Mutating a nanobody against an Actinomycetes protein

A leucine in a loop, midway between two prolines, marks our site on the target, an unannotated protein from an Actinomycetes bacterium. The rest of the site lies in a partly helical stretch near the C-terminus. Every structure and outcome here is a computed prediction, untested by experiment.

Target sequence: MNMPDCEQAEKLADQLLAEYPGLVKRAGYGETVLFYNPTGLLPAGVYFASLKNHDGPNDQGSHLDRDGVFRVAFGLPDAAYEGLFGPRPPRPGKGRVVHLERDFATLDRLTPHPVYAWMGWVQMLSPSARNWQEIKPYLEESHRRAVALHDKRIRSSADVSRESRGE

Starting nanobody: QVQLVESGGGLVQAGGSLRLSCAASGSTSSIIGVGWYRQAPGKERELVAAINSANGSTYYADSVKGRFTISRDNAKNTVYLQMNSLKPEDTAVYYCAARLRGSKGLYWGQGTQVTVSS

Structure prediction before any mutation:
């Protein structure tokens, strides 16, 4: 049974919320973001994952407006990202994709994120159950990264109020 | 728009116990998390323990795990830090801090001194 794009993304978001401790969900503007903020002390938390089913003005490299397509994206530690894809690319200009020779519109494959790979972010478009299962070790790495970043930020009063997508 | 008042500090011998209280007033329904930080002389203020206001999940720094317990009483808008098996290195000013939904910073109490003698 084919579900609408928004239902597939929301189902996966709820699955992730159930599977990984400490996540909180924020939805708005056609995007669902999962933050790691188990203490409630960070302003929003550490970005863990993002789910989206449409292109944005500065995010068009994956052609998310296609019927049946949504993205799940998440951040990896440097070693995991680089083991998969090599060195992270430099930050792109506004509205542009990172400088990598890749097809960012390919479905059901783990690829660098077209906009945020410079921060170690990766994506999978419309994952199949089989390929999603194959990448679960990277989701576990991503969760450990989020735990480490959160714990570092809350440990010191100087860092706890800082907003960050990753560090 | 929240005020936090700590109490329960004092002088105690190593191995002893103290219970700190953080009473909150004002916009308390907007609190999403409460933490206890401590500051020893010459050091930065650092997190000791925290509790999530929505689900009660707790966090502890490694140096206090198994000795300190954070808890809350929602009827009194009060968060407690039970400190057992106290050591001289626990000596510090202890500060209660709260995150309000949408706030740019934490709200802080004035602090309560804990001194652990050997």
């Amino acid at each position: 049974m084919n579900m609408p794009d928004c239902e597939q993304a929301e189902k996966l978001a709820d699955q992730l919320l159930a599977e990984y401790p400490g996540l909180v969900k924020r939805a708005g503007y056609g995007e669902t973001v999962l933050f790691y903020n188990p203490t409630g002390l960070l302003p929003a938390g550490v970005y863990f994952a993002s789910l989206k089913n449409h292109d944005g003005p500065n995010d068009q490299g994956s052609h998310l407006d296609r019927d049946g397509v949504f993205r799940v994206a998440f951040g990896l530690p440097d070693a995991a990202y680089e083991g998969l894809f090599g060195p992270r690319p430099p930050r792109p200009g506004k509205g542009r994709v990172v400088h990598l020779e890749r097809d960012f519109a390919t479905l059901d494959r783990l690829t660098p994120h077209p906009v945020y790979a410079w921060m170690g972010w990766v994506q999978m478009l419309s994952p199949s159950a089989r390929n999603w299962q194959e990448i679960k070790p990277y989701l576990e790495e991503s969760h450990r990264r989020a735990v480490a970043l959160h714990d570092k930020r809350i440990r010191s009063s100087a860092d706890v109020s800082r907003e960050s997508r990753g560090e | 728009q929240v005020q936090l008042v700590e109490s329960g500090g004092g002088l105690v011998q190593a191995g002893g116990s103290l219970r700190l209280s953080c009473a909150a007033s004002g916009s308390t329904s907007s609190i999403i998390g409460v933490g206890w930080y401590r500051q020893a002389p010459g050091k930065e203020r650092e997190l000791v323990a925290a509790i999530n206001s929505a689900n009660g999940s707790t966090y502890y720094a490694d140096s206090v795990k198994g000795r300190f317990t954070i808890s809350r009483d929602n009827a009194k808008n009060t968060v407690y830090l039970q400190m057992n098996s106290l050591k001289p290195e626990d000596t510090a000013v202890y500060y209660c801090a709260a995150r309000l939904r949408g706030s740019k910073g934490l709200y802080w109490g004035q602090g309560t001194q804990v001194t652990v003698s050997s």

Numbering runs sequentially along each chain, not by an antibody scheme. The binder's three CDR loops meet the target loop from Pro38 to Pro43, which holds that leucine, Leu41, while its framework lies along target Ile154 to Ser157. Each candidate is made from, and compared with, the best design so far, called the parent.

Candidate 1. Would we expect Y59H, in CDR2, to bind less well than the parent? Result: No, better binding is predicted. The binder's tyrosine rests against target Thr39, Asp151 and Ile154, and histidine keeps Thr39 and Ile154. The smaller ring may fit more comfortably, though the contacts alone do not explain the gain. This candidate becomes the parent.

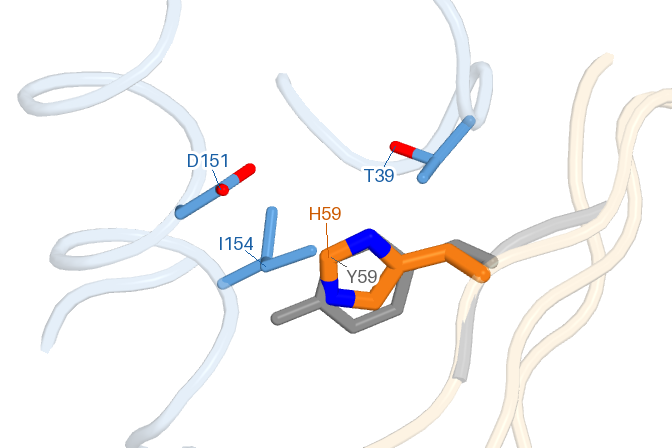
Y59H beside target Thr39, Asp151 and Ile154, with the old side chain gray, the new one orange and target residues blue. In every panel, a dashed line is a polar contact in that particular model; the text counts only contacts that most of the models share.

Candidate 2. Do K104G and L106F, both in CDR3, weaken or strengthen the grip? Result: They strengthen the predicted grip. Binder Lys104 only grazes target Ser161, and glycine makes no lasting contact. Binder Leu106 lies against target Val160, while the broader phenylalanine also reaches Ser161. Binder Arg99 gains a salt bridge to target Glu163. We cannot divide the credit between the mutations, and both pass into the new parent.

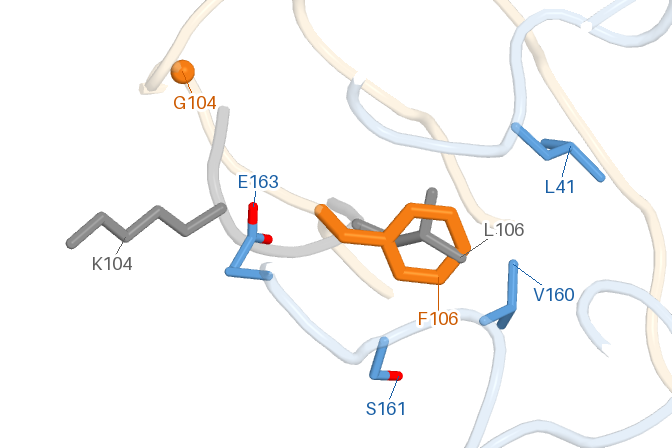
K104G and L106F with target Leu41, Val160, Ser161 and Glu163.

Candidate 3. Would H59S make a stronger or a weaker binder? Result: Much weaker, by prediction. Where histidine spans target Thr39 and Ile154, serine merely brushes Thr39. Binder Asn52 also loses its packing against target Pro38 and Thr39. Serine is probably too short to link the two parts of the site.

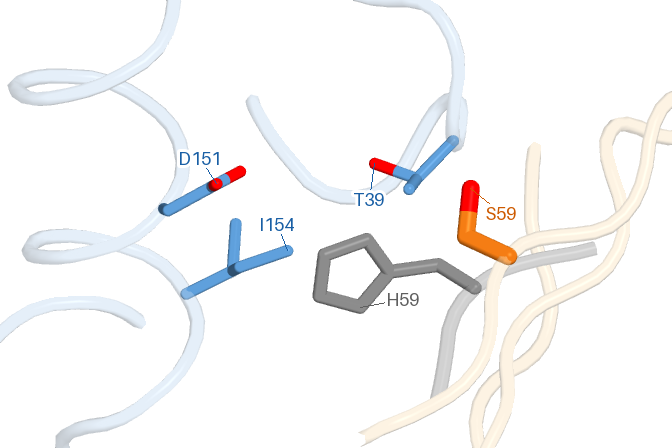
H59S with target Thr39, Asp151 and Ile154.

Candidate 4. How does R99Q, in CDR3, affect recognition of the target? Result: Predicted recognition suffers greatly. Binder Arg99 lies along target Gly40 to Pro43, hydrogen-bonds to the backbone of Leu41 and Val160, and pairs with Glu163. Glutamine keeps the packing but loses those polar bonds, and the binder shifts. Arginine's reach and charge appear to matter.

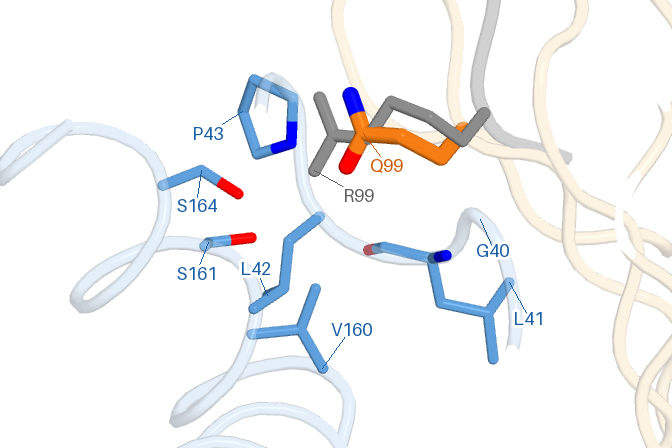
R99Q with target Gly40 to Pro43, Val160 and Ser161.

Candidate 5. Should we anticipate that N52Y, in CDR2, binds less well than the parent? Result: Yes, far weaker binding is anticipated. Binder Asn52 nestles against target Pro38 and Thr39 and hydrogen-bonds to the Pro38 backbone. With tyrosine, no reliable placement of the binder emerges, so we can only infer that the ring is too bulky.

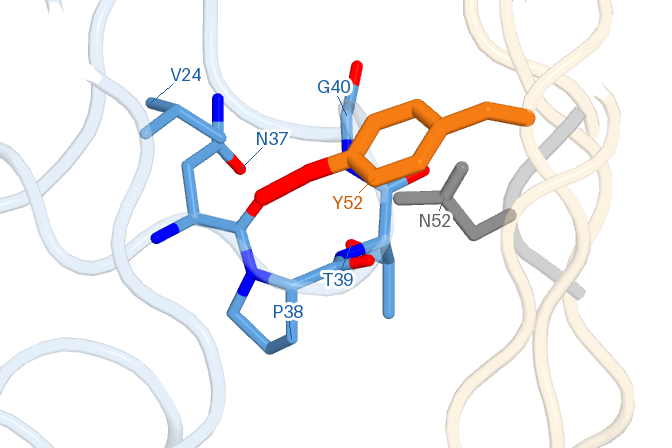
N52Y with target Asn37, Pro38, Thr39 and Gly40.

Candidate 6. Is the grip loosened or tightened by N52S with R99N? Result: The modelled grip is much looser. Binder Ser52 loses the hydrogen bond and hardly reaches target Pro38 and Thr39. Binder Asn99 touches target Leu41 and bonds to the backbone of Gly40 and Leu42, but lacks arginine's links to Val160 and Glu163. Either shortened side chain could be responsible.

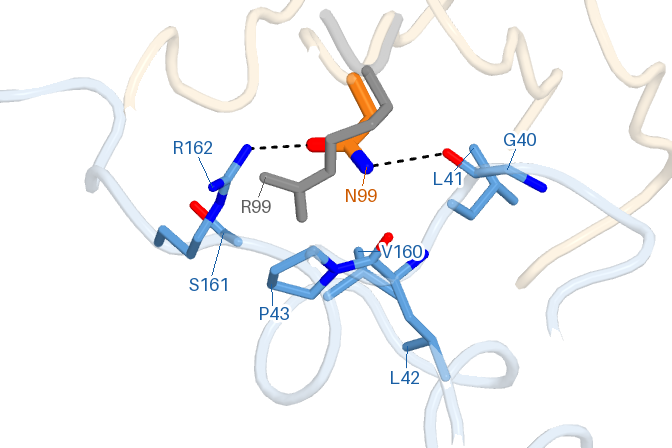
R99N with target Gly40 to Pro43 and Val160.

Candidate 7. Is N52T a stronger or a weaker prospect? Result: Weaker, the prediction suggests. Threonine still sits against target Pro38 and Thr39, but the backbone hydrogen bond disappears. Binder Tyr37 and Glu44 pick up target Ser156, while binder Tyr37 and Arg99 lose hold of target Val160 and binder His59 leaves Ile154. Asparagine's amide probably helps seat the whole binder.

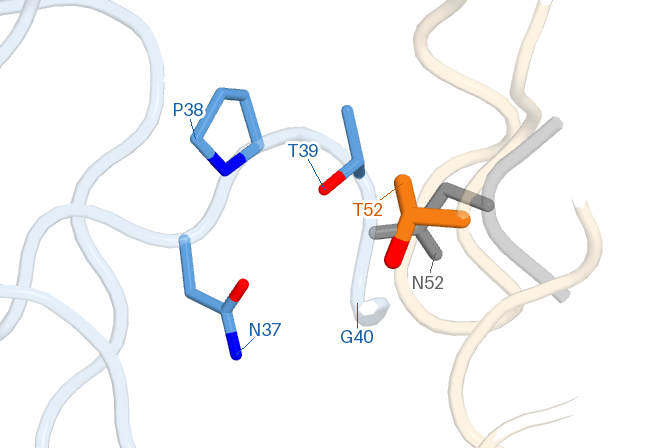
N52T with target Asn37 to Gly40.

Candidate 8. What does F106Y do to recognition? Result: Recognition is predicted to suffer. Tyrosine keeps target Val160 but not Ser161. Binder Tyr37 loses Val160, and the salt bridge from binder Arg99 to target Glu163 breaks. The added hydroxyl seems to disturb the fit of its neighbours.

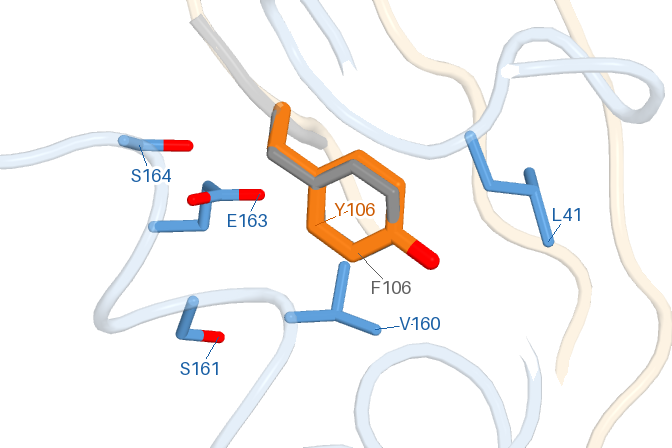
F106Y with target Leu41, Val160, Ser161 and Glu163.

Candidate 9. Would we expect V34Y, in CDR1, together with R99I to bind less well than the parent? Result: Yes, much poorer binding is expected. The complex has no dependable arrangement. In the parent, binder Val34 only skims target Thr39 and Leu41. A large ring there may distort the binder, and isoleucine cannot supply arginine's polar bonds, but the two effects are not separable.

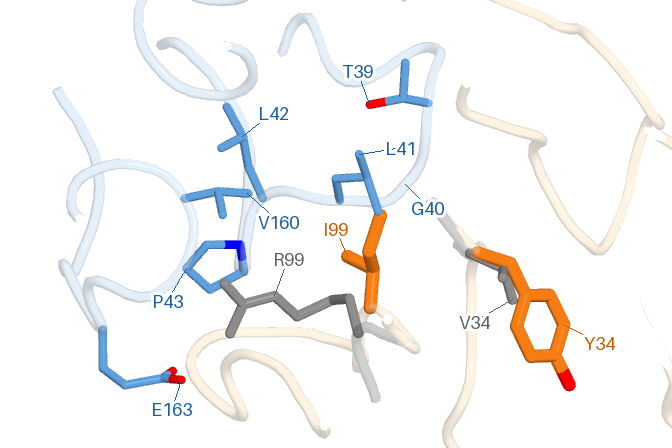
V34Y and R99I laid onto the parent's pose, with target Thr39 to Pro43, Val160 and Glu163.

Candidate 10. Do G105N and F106D, in CDR3, weaken or strengthen the hold? Result: They greatly weaken the predicted hold. The binder's position becomes uncertain. In the parent, binder Gly105 grazes target Glu163, and Phe106 covers target Val160 and Ser161. Aspartate would put a negative charge beside a hydrophobic valine and near a glutamate, while losing glycine may strain the loop. Either could contribute.

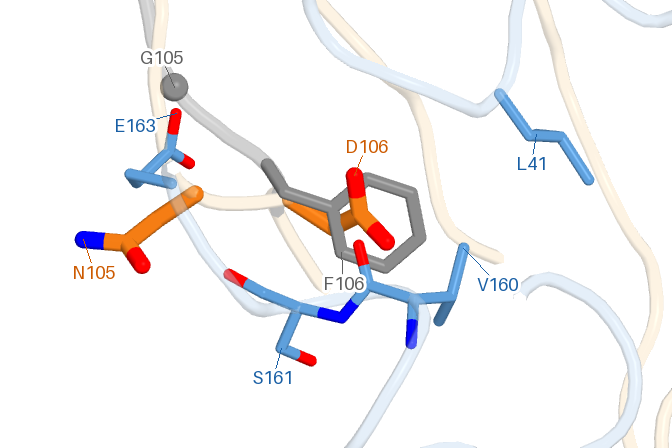
G105N and F106D laid onto the parent's pose, with target Leu41, Val160, Ser161 and Glu163.

Candidate 11. Would G35N, in CDR1, give a stronger or a weaker binder? Result: A far weaker one is predicted. Binder Gly35 has only glancing contact with target Leu41, yet asparagine leaves the complex without a trustworthy arrangement. Perhaps the absence of a side chain is what makes room for that leucine.

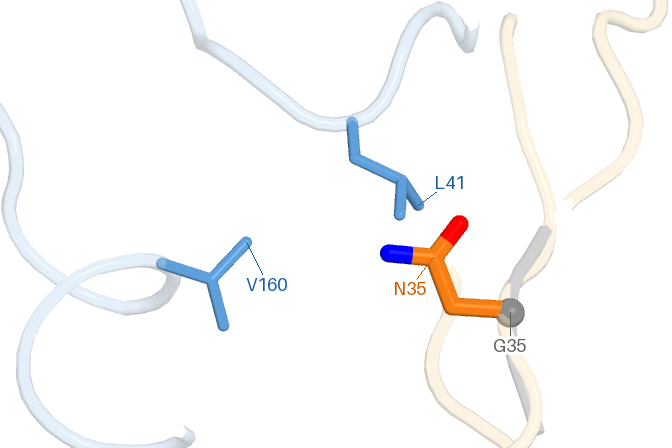
G35N laid onto the parent's pose, with target Leu41 and Val160.

Candidate 12. How does recognition respond to I32K, in CDR1? Result: Predicted recognition looks essentially the same. Both side chains rest on target Gly40. Lysine adds hydrogen bonds to the backbone of target Leu42 and Pro43, but brings its positive charge near target Arg26. These effects may cancel, and the parent keeps isoleucine.

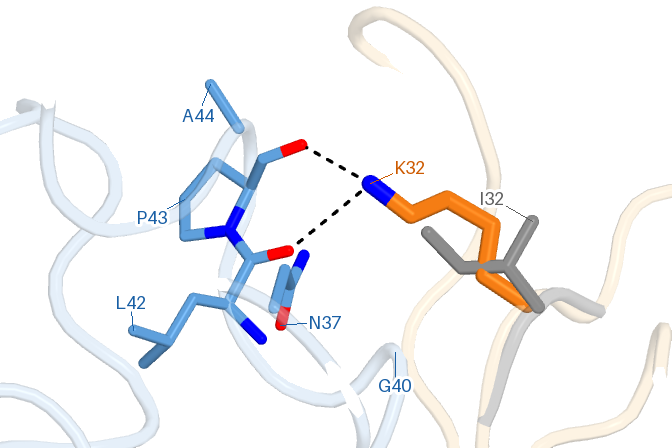
I32K with target Asn37, Gly40, Leu42 and Pro43.

Candidate 13. Should we anticipate weaker binding from V34D with the CDR2 mutation I51L? Result: Yes, weaker binding is anticipated. Binder Asp34 retains valine's faint contact with target Leu41 but not Thr39, and binder Leu51, like isoleucine, scarcely meets target Thr39. Binder Trp108 even gains target Val160. These contacts do not explain the decline, which might arise within the binder's own fold.

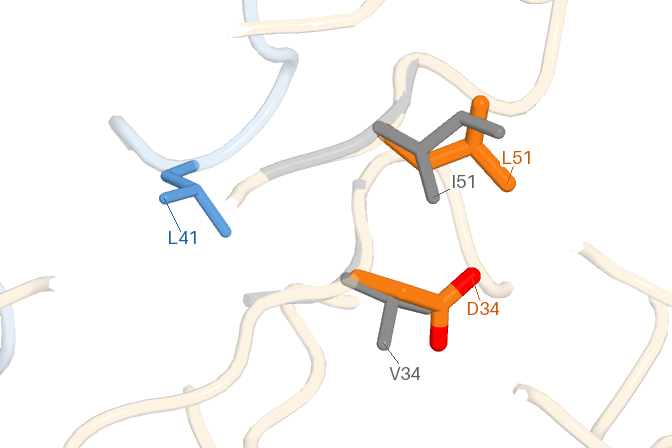
V34D and I51L with target Leu41.

Candidate 14. Does the CDR1 mutation G33V, paired with H59N, loosen or tighten the grip? Result: It loosens the computed grip greatly. No convincing docking emerges. In the parent, binder Gly33 lightly touches target Thr39, Gly40 and Leu41, and His59 spans target Thr39 and Ile154. Valine might crowd the loop, or asparagine might poorly replace the ring.

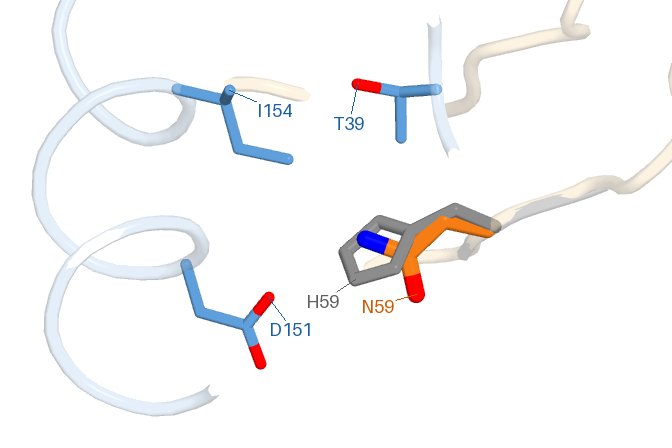
H59N laid onto the parent's pose, with target Thr39, Asp151 and Ile154.

Candidate 15. Is R99H a stronger or a weaker prospect? Result: Much weaker, according to the prediction. The binder cannot be placed with any assurance. Histidine is shorter than arginine and mostly uncharged, so it is unlikely to lie along the target loop and still reach Val160 and Glu163. Glutamine's result points the same way.

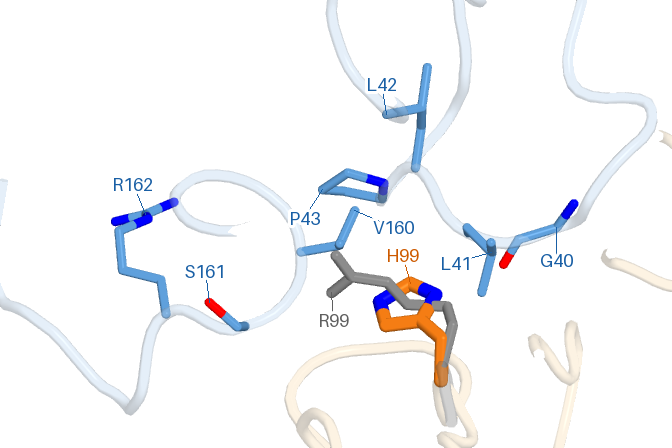
R99H with target Gly40 to Pro43, Val160 and Ser161.

Candidate 16. What is the effect of I32P on recognition? Result: Modelled recognition suffers. Proline keeps isoleucine's contact with target Gly40, but binder Arg99 loses that glycine, and binder Asn52 no longer lies snugly against target Pro38 and Thr39. A new backbone hydrogen bond between binder Arg45 and target Ser157 does not compensate. Proline's constrained backbone may reshape CDR1.

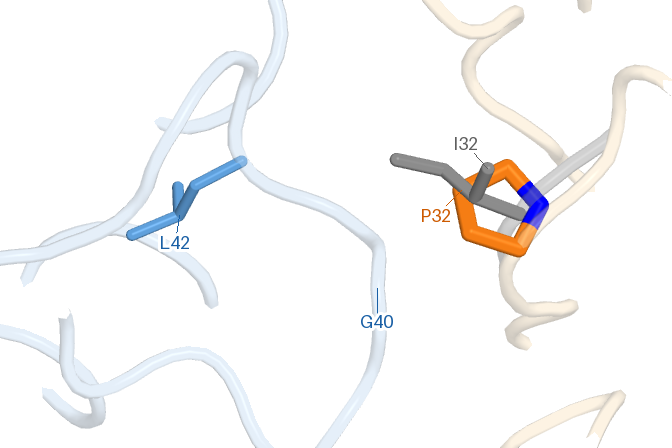
I32P with target Gly40 and Leu42.

Candidate 17. Would we expect N52T and F106Y together to bind less well than the parent? Result: Yes, far weaker binding is expected. Binder Thr52 keeps only target Thr39, losing Pro38 entirely, and binder Tyr106 holds target Val160 but trades Ser161 for Leu41. Binder Tyr37 leaves target Val160, and His59 leaves Ile154. Each mutation is unfavorable alone, and their costs seem to accumulate.

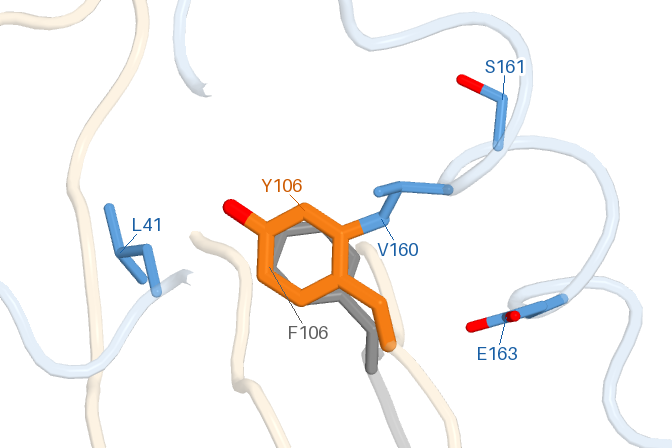
F106Y with target Leu41, Val160, Ser161 and Glu163.

Candidate 18. Does I32V weaken or strengthen the grip? Result: Neither, as the predicted grip is essentially unchanged. Valine rests on target Gly40 just as isoleucine does, so the extra carbon appears dispensable. The parent stays as it is.

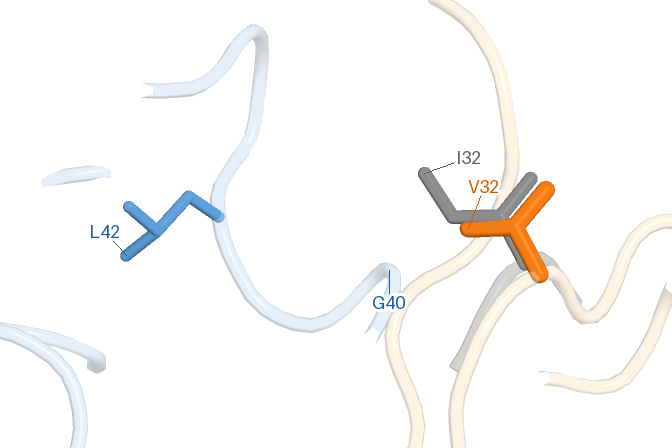
I32V with target Gly40 and Leu42.

The best design overall is candidate 2, carrying Y59H, K104G and L106F. It is predicted to bind far better than the starting nanobody, and its interface is modelled with confidence.

Final nanobody: QVQLVESGGGLVQAGGSLRLSCAASGSTSSIIGVGWYRQAPGKERELVAAINSANGSTHYADSVKGRFTISRDNAKNTVYLQMNSLKPEDTAVYYCAARLRGSGGFYWGQGTQVTVSS

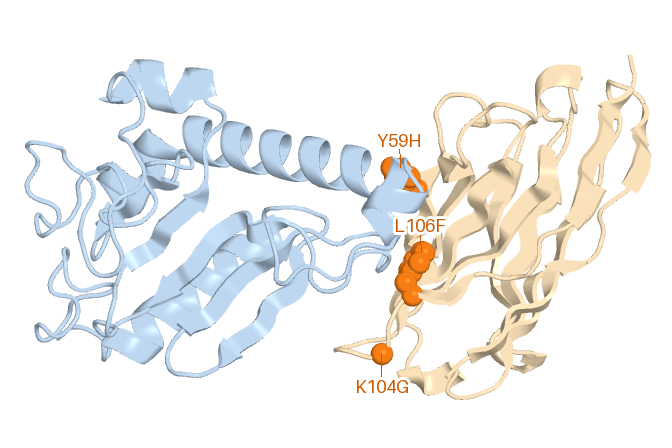
The whole final complex, with the target pale blue, the binder pale orange and the side chains that differ from the start as orange spheres.

What, then, does this target want? The predictions favor a binder that ties the Leu41 loop to the C-terminal stretch. At binder position 99 they favor arginine, long enough to follow the loop, bond to exposed backbone and pair with target Glu163. At 52 they favor asparagine, whose amide reaches the backbone of target Pro38. At 59 they favor histidine, spanning target Thr39 and Ile154, and at 106 phenylalanine against target Val160 and Ser161, tested alongside glycine at 104. Binder Tyr37, Arg45, Leu47, Ala50 and Trp108 complete the modelled interface but were never varied.

Binder position 32 accepts isoleucine, valine or lysine about equally. The predictions disfavor proline there, shorter replacements for Arg99, serine at 59, tyrosine or threonine at 52, a hydroxyl on the ring at 106, and asparagine in place of Gly35. Mutations at binder positions 33, 34, 51 and 105 appear only in unfavorable pairs, so the case for leaving those alone is less certain.